The chemical problem at this site on the DUF5666 domain-containing protein, from unclassified Acidobacteriota, is to cover exposed aromatic and leucine side chains while satisfying the serines and loop backbone around them. The starting binder is a 77-residue helical miniprotein. Every structure and effect on binding here is a computed estimate, and none has been measured.

Target sequence: MRSVSTIAVFIAATTAFAAEMPRQLLERISSGTVSESTLLRVIVHPVIRTSGQIFSGTVLKIEHRNSDSSSSLATTRILFRVDAAIRNVRRGQMLEVNEWAGLWQSGERYRAGERVLLFLYPPSKLGLTSPVGNRAGRFPVDRVGRVLIKDPANGRFQPVGIRRAIAAIRQAERE

Starting binder: EEEEEEEEEEEWNFRQIEKLVKFVEEQLKGGLDPTDRELFLDFLDSLDEELKKSRREKIRKRFQAIFDRLREKILDQ

Backbone model:
Amino acid sequence: MRSVSTIAVFIAATTAFAAEMPRQLLERISSGTVSESTLLRVIVHPVIRTSGQIFSGTVLKIEHRNSDSSSSLATTRILFRVDAAIRNVRRGQMLEVNEWAGLWQSGERYRAGERVLLFLYPPSKLGLTSPVGNRAGRFPVDRVGRVLIKDPANGRFQPVGIRRAIAAIRQAERE
Amino acid sequence: EEEEEEEEEEEWNFRQIEKLVKFVEEQLKGGLDPTDRELFLDFLDSLDEELKKSRREKIRKRFQAIFDRLREKILDQ
């Protein structure tokens, strides 16, 4: 509760791709003159081009795997059920994500039953992926499937219905 | 003492970091595809955040230099 609102402000302000008028947009978002779906569209814009798989999903299982050689990395394996398919996945798919274990150690953790919207790097030759830009490519999703966008000014979450979230993401893809 | 538990946890984290650094340097010998390049840069950003939490200044400076040099190698590829 106490640390969440402060961190989100820094993320919105520091994206490498959004140099044009970021402060004005943040001020409009903070004042409540920008819709929640527009907020989502702007926030995901920096991660869209780099993303391979985009989906809203539910964490089914988490497995921690140690490295058994110096030529491999320890991983956290997360199994998702795809609840809403947006890019390069299918609804209902059981998707396995292998992350470097260090992300778990740094606090980038999942819990079984948790719902998230993820913008993942495309599958790599190393078999690893993770949210693009770390926290920039990951959003909480509530029990009814709405994407939760943290308002950078007040730390409150703004819900975006899944259909509107998909439309916003599609719009960001065209820009 | 509570400090011993914190030192063991911090030492365990540094082993993970050293393994990552060695792994990435090995992958660089064969060249990184664009996805792996971006992925490792994000891992280094996560490591930068974790390193700020360490109370050991010599370790912070040592690993910061290692991360900065590795980042340069990835970007120069």
């Amino acid at each position: 509760m106490r640390s969440v609102s402060t961190i989100a402000v820094f993320i919105a302000a520091t994206t490498a791709f959004a140099a044009e008028m970021p402060r004005q947009l943040l001020e409009r978002i903070s004042s409540g003159t920008v819709s929640e779906s527009t907020l989502l569209r702007v926030i995901v814009h920096p991660v869209i081009r780099t993303s391979g798989q985009i989906f809203s999903g539910t964490v089914l299982k988490i497995e921690h795997r140690n490295s058994d050689s110096s030529s491999s990395l320890a991983t956290t394996r997360i199994l998702f059920r795809v609840d809403a398919a947006i890019r390069n996945v299918r609804r209902g798919q059981m998707l396995e994500v292998n992350e470097w274990a260090g992300l778990w150690q740094s606090g980038e953790r999942y819990r079984a039953g948790e719902r998230v919207l993820l913008f993942l790097y495309p599958p790599s030759k190393l078999g690893l992926t993770s949210p693009v830009g770390n926290r920039a490519g990951r959003f909480p999703v509530d029990r009814v499937g709405r994407v939760l966008i943290k308002d950078p000014a007040n730390g409150r979450f703004q819900p975006v219905g899944i259909r509107r979230a998909i439309a916003a993401i599609r719009q960001a893809e065209r820009e | 003492e509570e400090e011993e538990e914190e030192e063991e946890e911090e030492e365990w984290n540094f082993r993970q970091i050293e393994k990552l650094v060695k792994f990435v340097e090995e992958q660089l010998k064969g060249g990184l595809d664009p996805t792996d390049r971006e992925l490792f840069l994000d891992f280094l950003d996560s490591l930068d955040e974790e390193l700020k939490k360490s109370r050991r200044e010599k370790i912070r400076k040592r690993f910061q230099a290692i991360f900065d040099r590795l980042r340069e190698k990835i970007l120069d590829q």

The binder's first helix lays L20 against target L73 and W100, and F23 against L73 and L126. Its second puts L39 on target Y121, L128 and T129 and F43 on W100 and L103, with hydrogen bonds from D36, D42 and S46. Each mutant is compared with the template, the best design so far.

Q27V may render the binder less potent than the template, by prediction. The binder's glutamine rests on target L126, which valine only grazes. Presumably the shorter side chain lacks the reach, and glutamine stays.

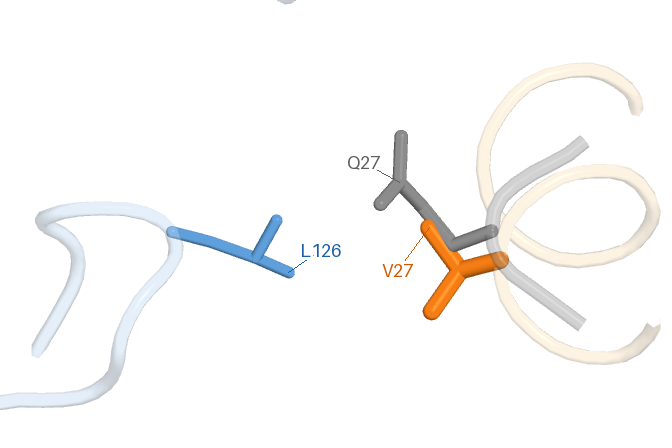
Q27V beside target L126, with the old side chain gray, the new one orange and target residues blue, as in all the close-ups. The close-ups each come from a single predicted structure, whose polar contacts are dashed; the text counts only contacts that most of the models share.

N13F is likely an improvement in predicted binding. The asparagine in the first helix has no lasting contact, whereas phenylalanine lies against G102, Q105 and S106 of a short target helix. Glycine has no side chain, which probably lets a flat ring come close. Although binder Q27 slips off target L126, this mutant becomes the template.

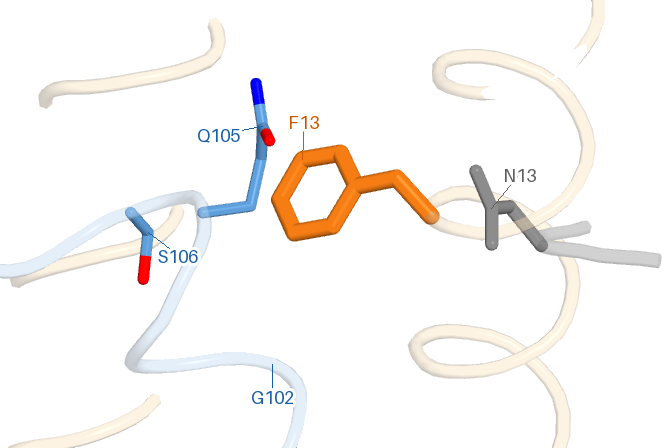
N13F with target G102, Q105 and S106.

Once F43W is in the sequence, computed affinity is essentially unchanged. Tryptophan keeps phenylalanine's contacts with target W100 and L103, reaches L128 and hydrogen-bonds to S130. The larger ring fits, but its extra contacts bring no evident gain, so the template keeps F43.

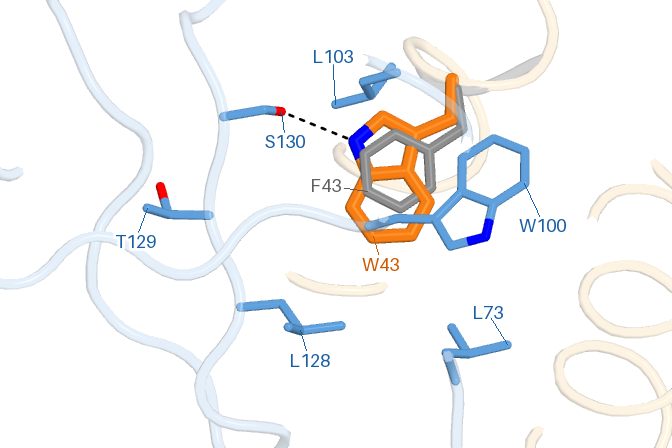
F43W among target L73, W100, L103, L128, T129 and S130, with the old binder laid onto the new pose.

With Q16F, the binder is expected to bind far less tightly. The glutamine only brushes target A74 and W100, while phenylalanine presses on W100, G102 and Q105. Meanwhile, binder F13 loses target G102 and S106, and binder W12 loses A101. The new ring seems to compete with its neighbors for one surface, and it is dropped.

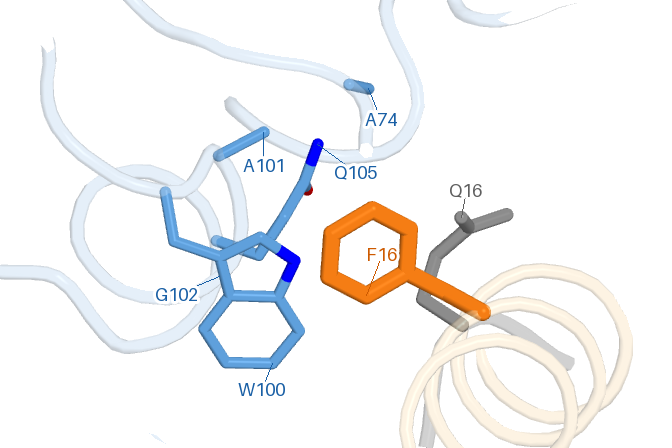
Q16F near target A74, W100, A101, G102 and Q105, with the old binder laid onto the new pose.

Owing to L20F/F40W, the modelled complex weakens greatly. Binder L20 bridges target L73 and W100, but phenylalanine keeps only W100. On the second helix, tryptophan trades F40's contact with target L126 for S124 and L128. Either enlargement could be disturbing the fit, and neither is kept.

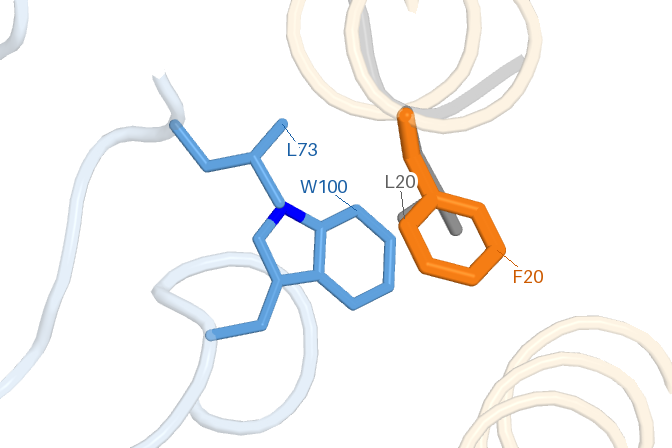
L20F with target L73 and W100.

On this prediction, F43L would make binding no different. Leucine touches target W100 and L103 just as phenylalanine does, suggesting that a sizeable nonpolar group suffices here without being aromatic. The template stands.

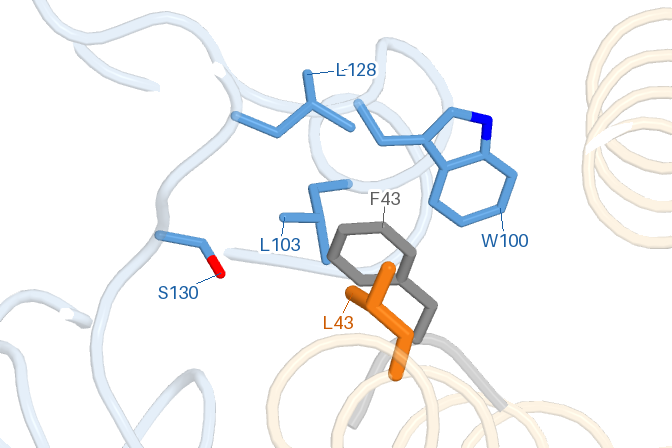
F43L among target W100, L103, L128 and S130.

E5M/L20I may render the binder far less potent in the model. Binder position 5 stays clear of the target, and isoleucine retains L20's contacts with target L73 and W100. Yet binder W12 and F13 lose contacts along the target's short helix. Branching close to the backbone may shift how the first helix sits, though the methionine cannot be excluded as a cause. Both are discarded.

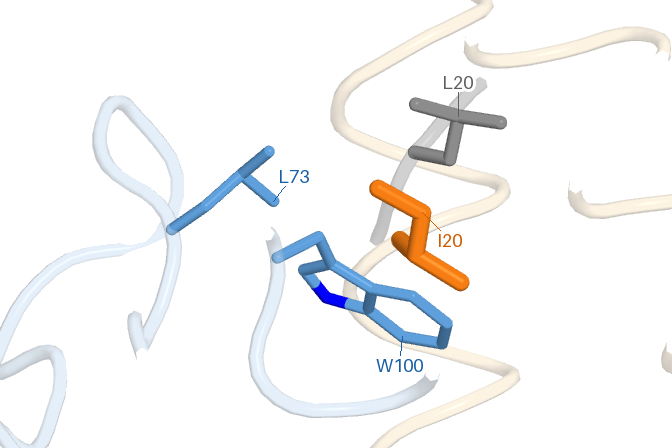
L20I with target L73 and W100.

F13Y/Q16F is likely a major setback for predicted binding. The pose shifts, and the tyrosine leaves F13's patch on target G102, Q105 and S106 to hydrogen-bond with the backbone of target S5. F16 rests on target Q105. Since Q16F alone fares badly too, this rejected mutant says little about tyrosine itself.

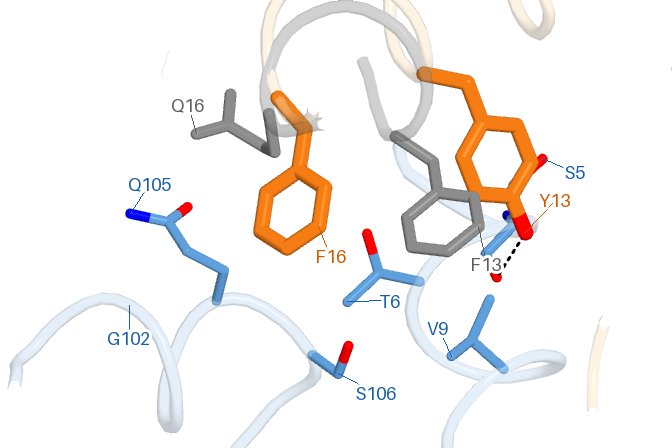
F13Y/Q16F with target S5, T6, V9, G102, Q105 and S106, the old binder laid onto the new pose.

Once D36T/L39N is in the sequence, predicted affinity is much lower. In the template, binder D36 hydrogen-bonds to target S124 and touches L126, while L39 sits on target Y121, L128 and T129. The mutant cannot be placed reliably, so its contacts are unknown. A polar amide in that nonpolar seat is a plausible cost, but the changes are not separated, and neither is retained.

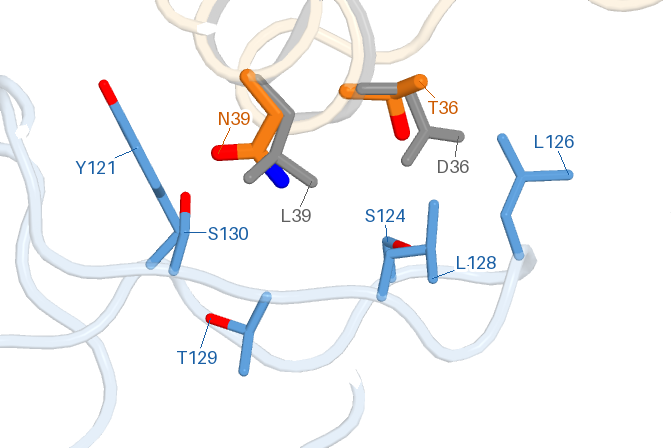
D36T/L39N laid onto the template's pose, with target Y121, S124, L126, L128, T129 and S130.

With I17F/D36G, the binder is expected to bind much less tightly, and it docks differently. Binder I17 skims target W100, whereas F17 skims W104 and Y121. Glycine gives up D36's hold on target S124 and L126 and only grazes target T38. Added bulk or a helix loosened by glycine could be responsible. The template is unchanged.

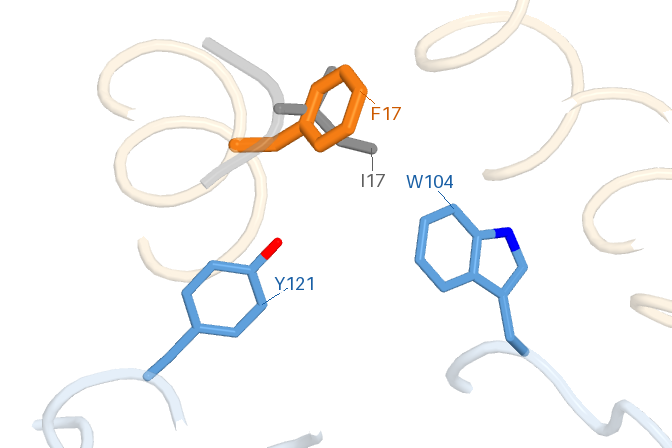
I17F near target W104 and Y121, with the old binder laid onto the new pose.

Owing to E38F/F43W, the modelled complex strengthens. Binder position 38 lies on target Y121 before and after, but now offers a ring in place of a charged side chain. W43 again adds target L128 and a hydrogen bond to S130. Because F43W alone is neutral on this same template, the gain probably needs F38, whether by itself or with the tryptophan. Both enter the template.

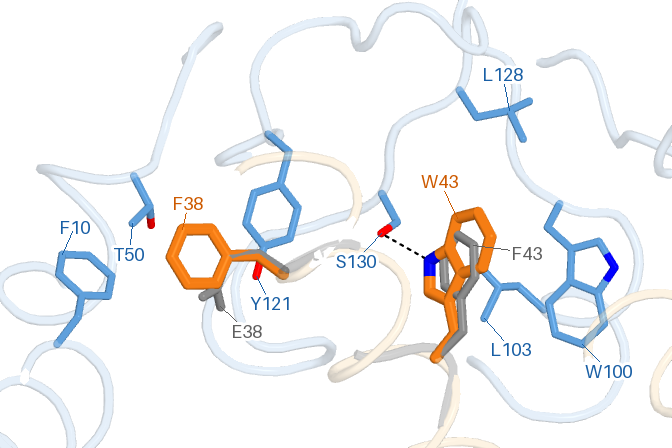
E38F/F43W with target F10, T50, W100, L103, Y121, L128 and S130, the old binder laid onto the new pose.

On this prediction, K19N/L47A would make binding stronger. Binder K19 hydrogen-bonds to the backbone of target S67; the shorter asparagine instead bonds to the backbone of S72 and A74 and lies against L73. An amide both donates and accepts, which suits an exposed loop. Alanine still touches target W100, as L47 does, and binder F13 and Q16 now close in on that ring, perhaps using the freed space. Binder D36 loses target S124 and L126. The pair is carried forward, with the credit undivided.

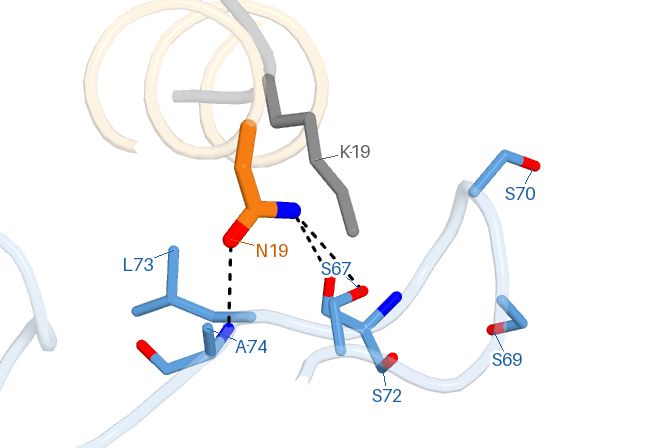
K19N beside target S67, S69, S70, S72, L73 and A74.

F13L/W43F may render the binder less potent, as computed. Of F13's partners, target W100, G102, Q105 and S106, leucine keeps only Q105. Phenylalanine at binder position 43 holds target W100 and L103 but loses L73, E99, L128 and S130. The earlier tolerance at 43 points toward position 13, though tryptophan may matter more in this template. Both original rings stay.

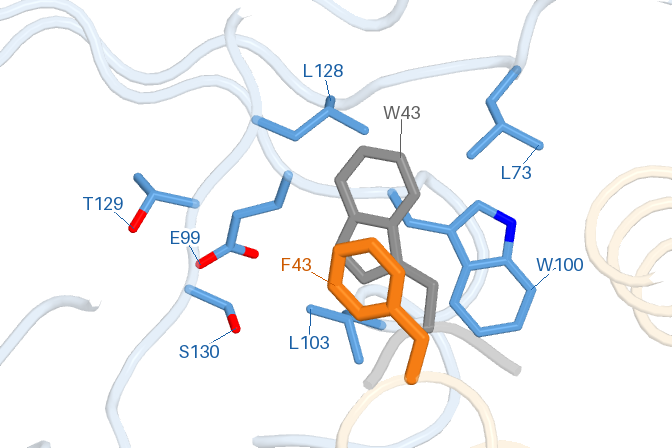
W43F among target L73, E99, W100, L103, L128, T129 and S130.

N19V/F23Q is likely a severe setback for predicted binding. Valine cannot make binder N19's side-chain hydrogen bonds to the target loop and finds no stable contact. Binder F23 spans target S72, L73, L126 and L128, but glutamine touches only L73. The pose shifts, probably because the first helix has lost both a polar and a nonpolar anchor, and the pair is set aside.

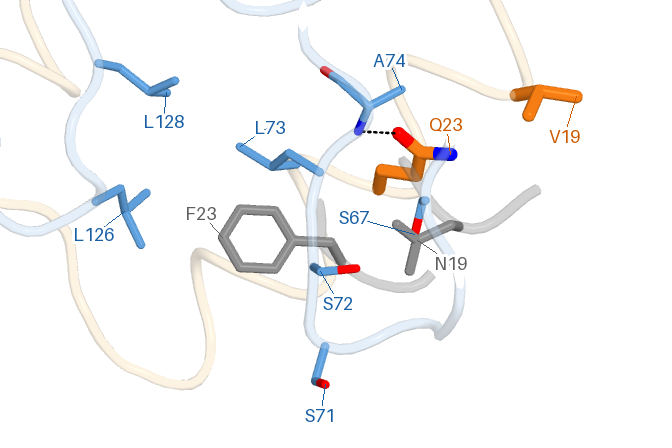
N19V/F23Q with target S67, S71, S72, L73, A74, L126 and L128.

Once D33G/L39I is in the sequence, computed affinity is about the same. D33, in a binder loop, has only a glancing contact with target K125 to lose. Isoleucine keeps target Y121 but gives up L39's contacts with L128, T129 and S130. Binder Q27 and D36 return to target L126, and D36 to S124, which may compensate. The template is retained.

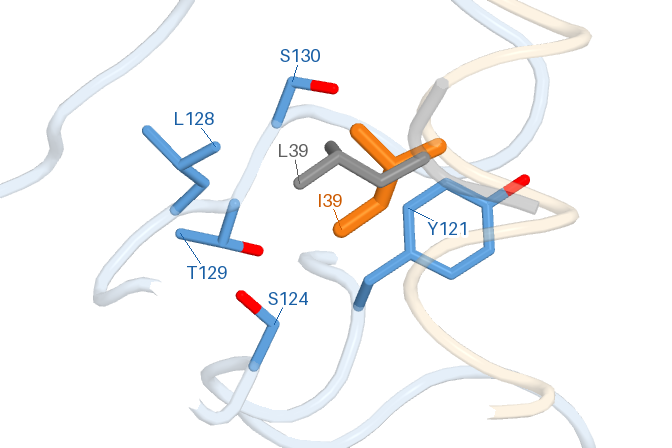
L39I with target Y121, S124, L128, T129 and S130.

With L39Y/A47T, the binder is expected to bind far less tightly. Tyrosine keeps target Y121, L128 and T129 but loses S130, and threonine lacks A47's contact with target W100. The pose shifts, and binder F13 also leaves W100. The bulky ring may wedge the second helix outward, or the branched threonine may fit poorly. Neither is kept.

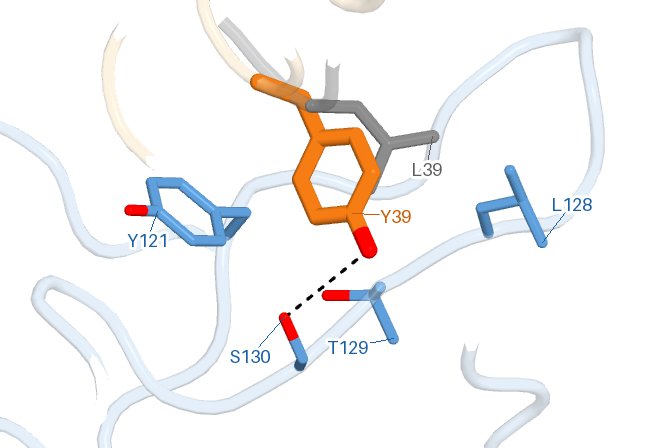
L39Y with target Y121, L128, T129 and S130, the old binder laid onto the new pose.

The best design overall carries N13F/K19N/E38F/F43W/L47A. It is predicted to bind far better than the start, with a confidently modelled interface.

Final binder: EEEEEEEEEEEWFFRQIENLVKFVEEQLKGGLDPTDRFLFLDWLDSADEELKKSRREKIRKRFQAIFDRLREKILDQ

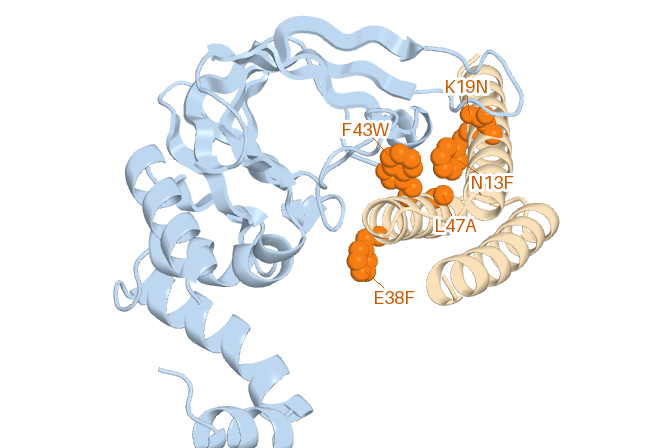
The final complex, with the target pale blue, the binder pale orange and side chains that differ from the start as orange spheres.

The predictions favor a binder that surrounds target W100 with nonpolar groups of the right size: F13, which also covers the helix at target G102, along with I17, L20, W43 and a small A47. Binder position 43 accepts leucine, phenylalanine or tryptophan in an earlier template. At target Y121, they favor F38 beside an aliphatic residue at binder position 39, either leucine or isoleucine. Binder F23 links target L73 to L126 and L128, and position 27 does better with glutamine than valine.

The favored polar contacts are binder N19 to the backbone of target S72 and A74, and binder Q16 to target W100 through a backbone hydrogen bond. Binder D42 and S46, never varied, bond to target Y121 and S106 respectively. The clearest thing to avoid is phenylalanine at binder position 16. Replacing L20 or D36, or making positions 23 or 39 polar, also looks risky, though that evidence comes only from paired changes.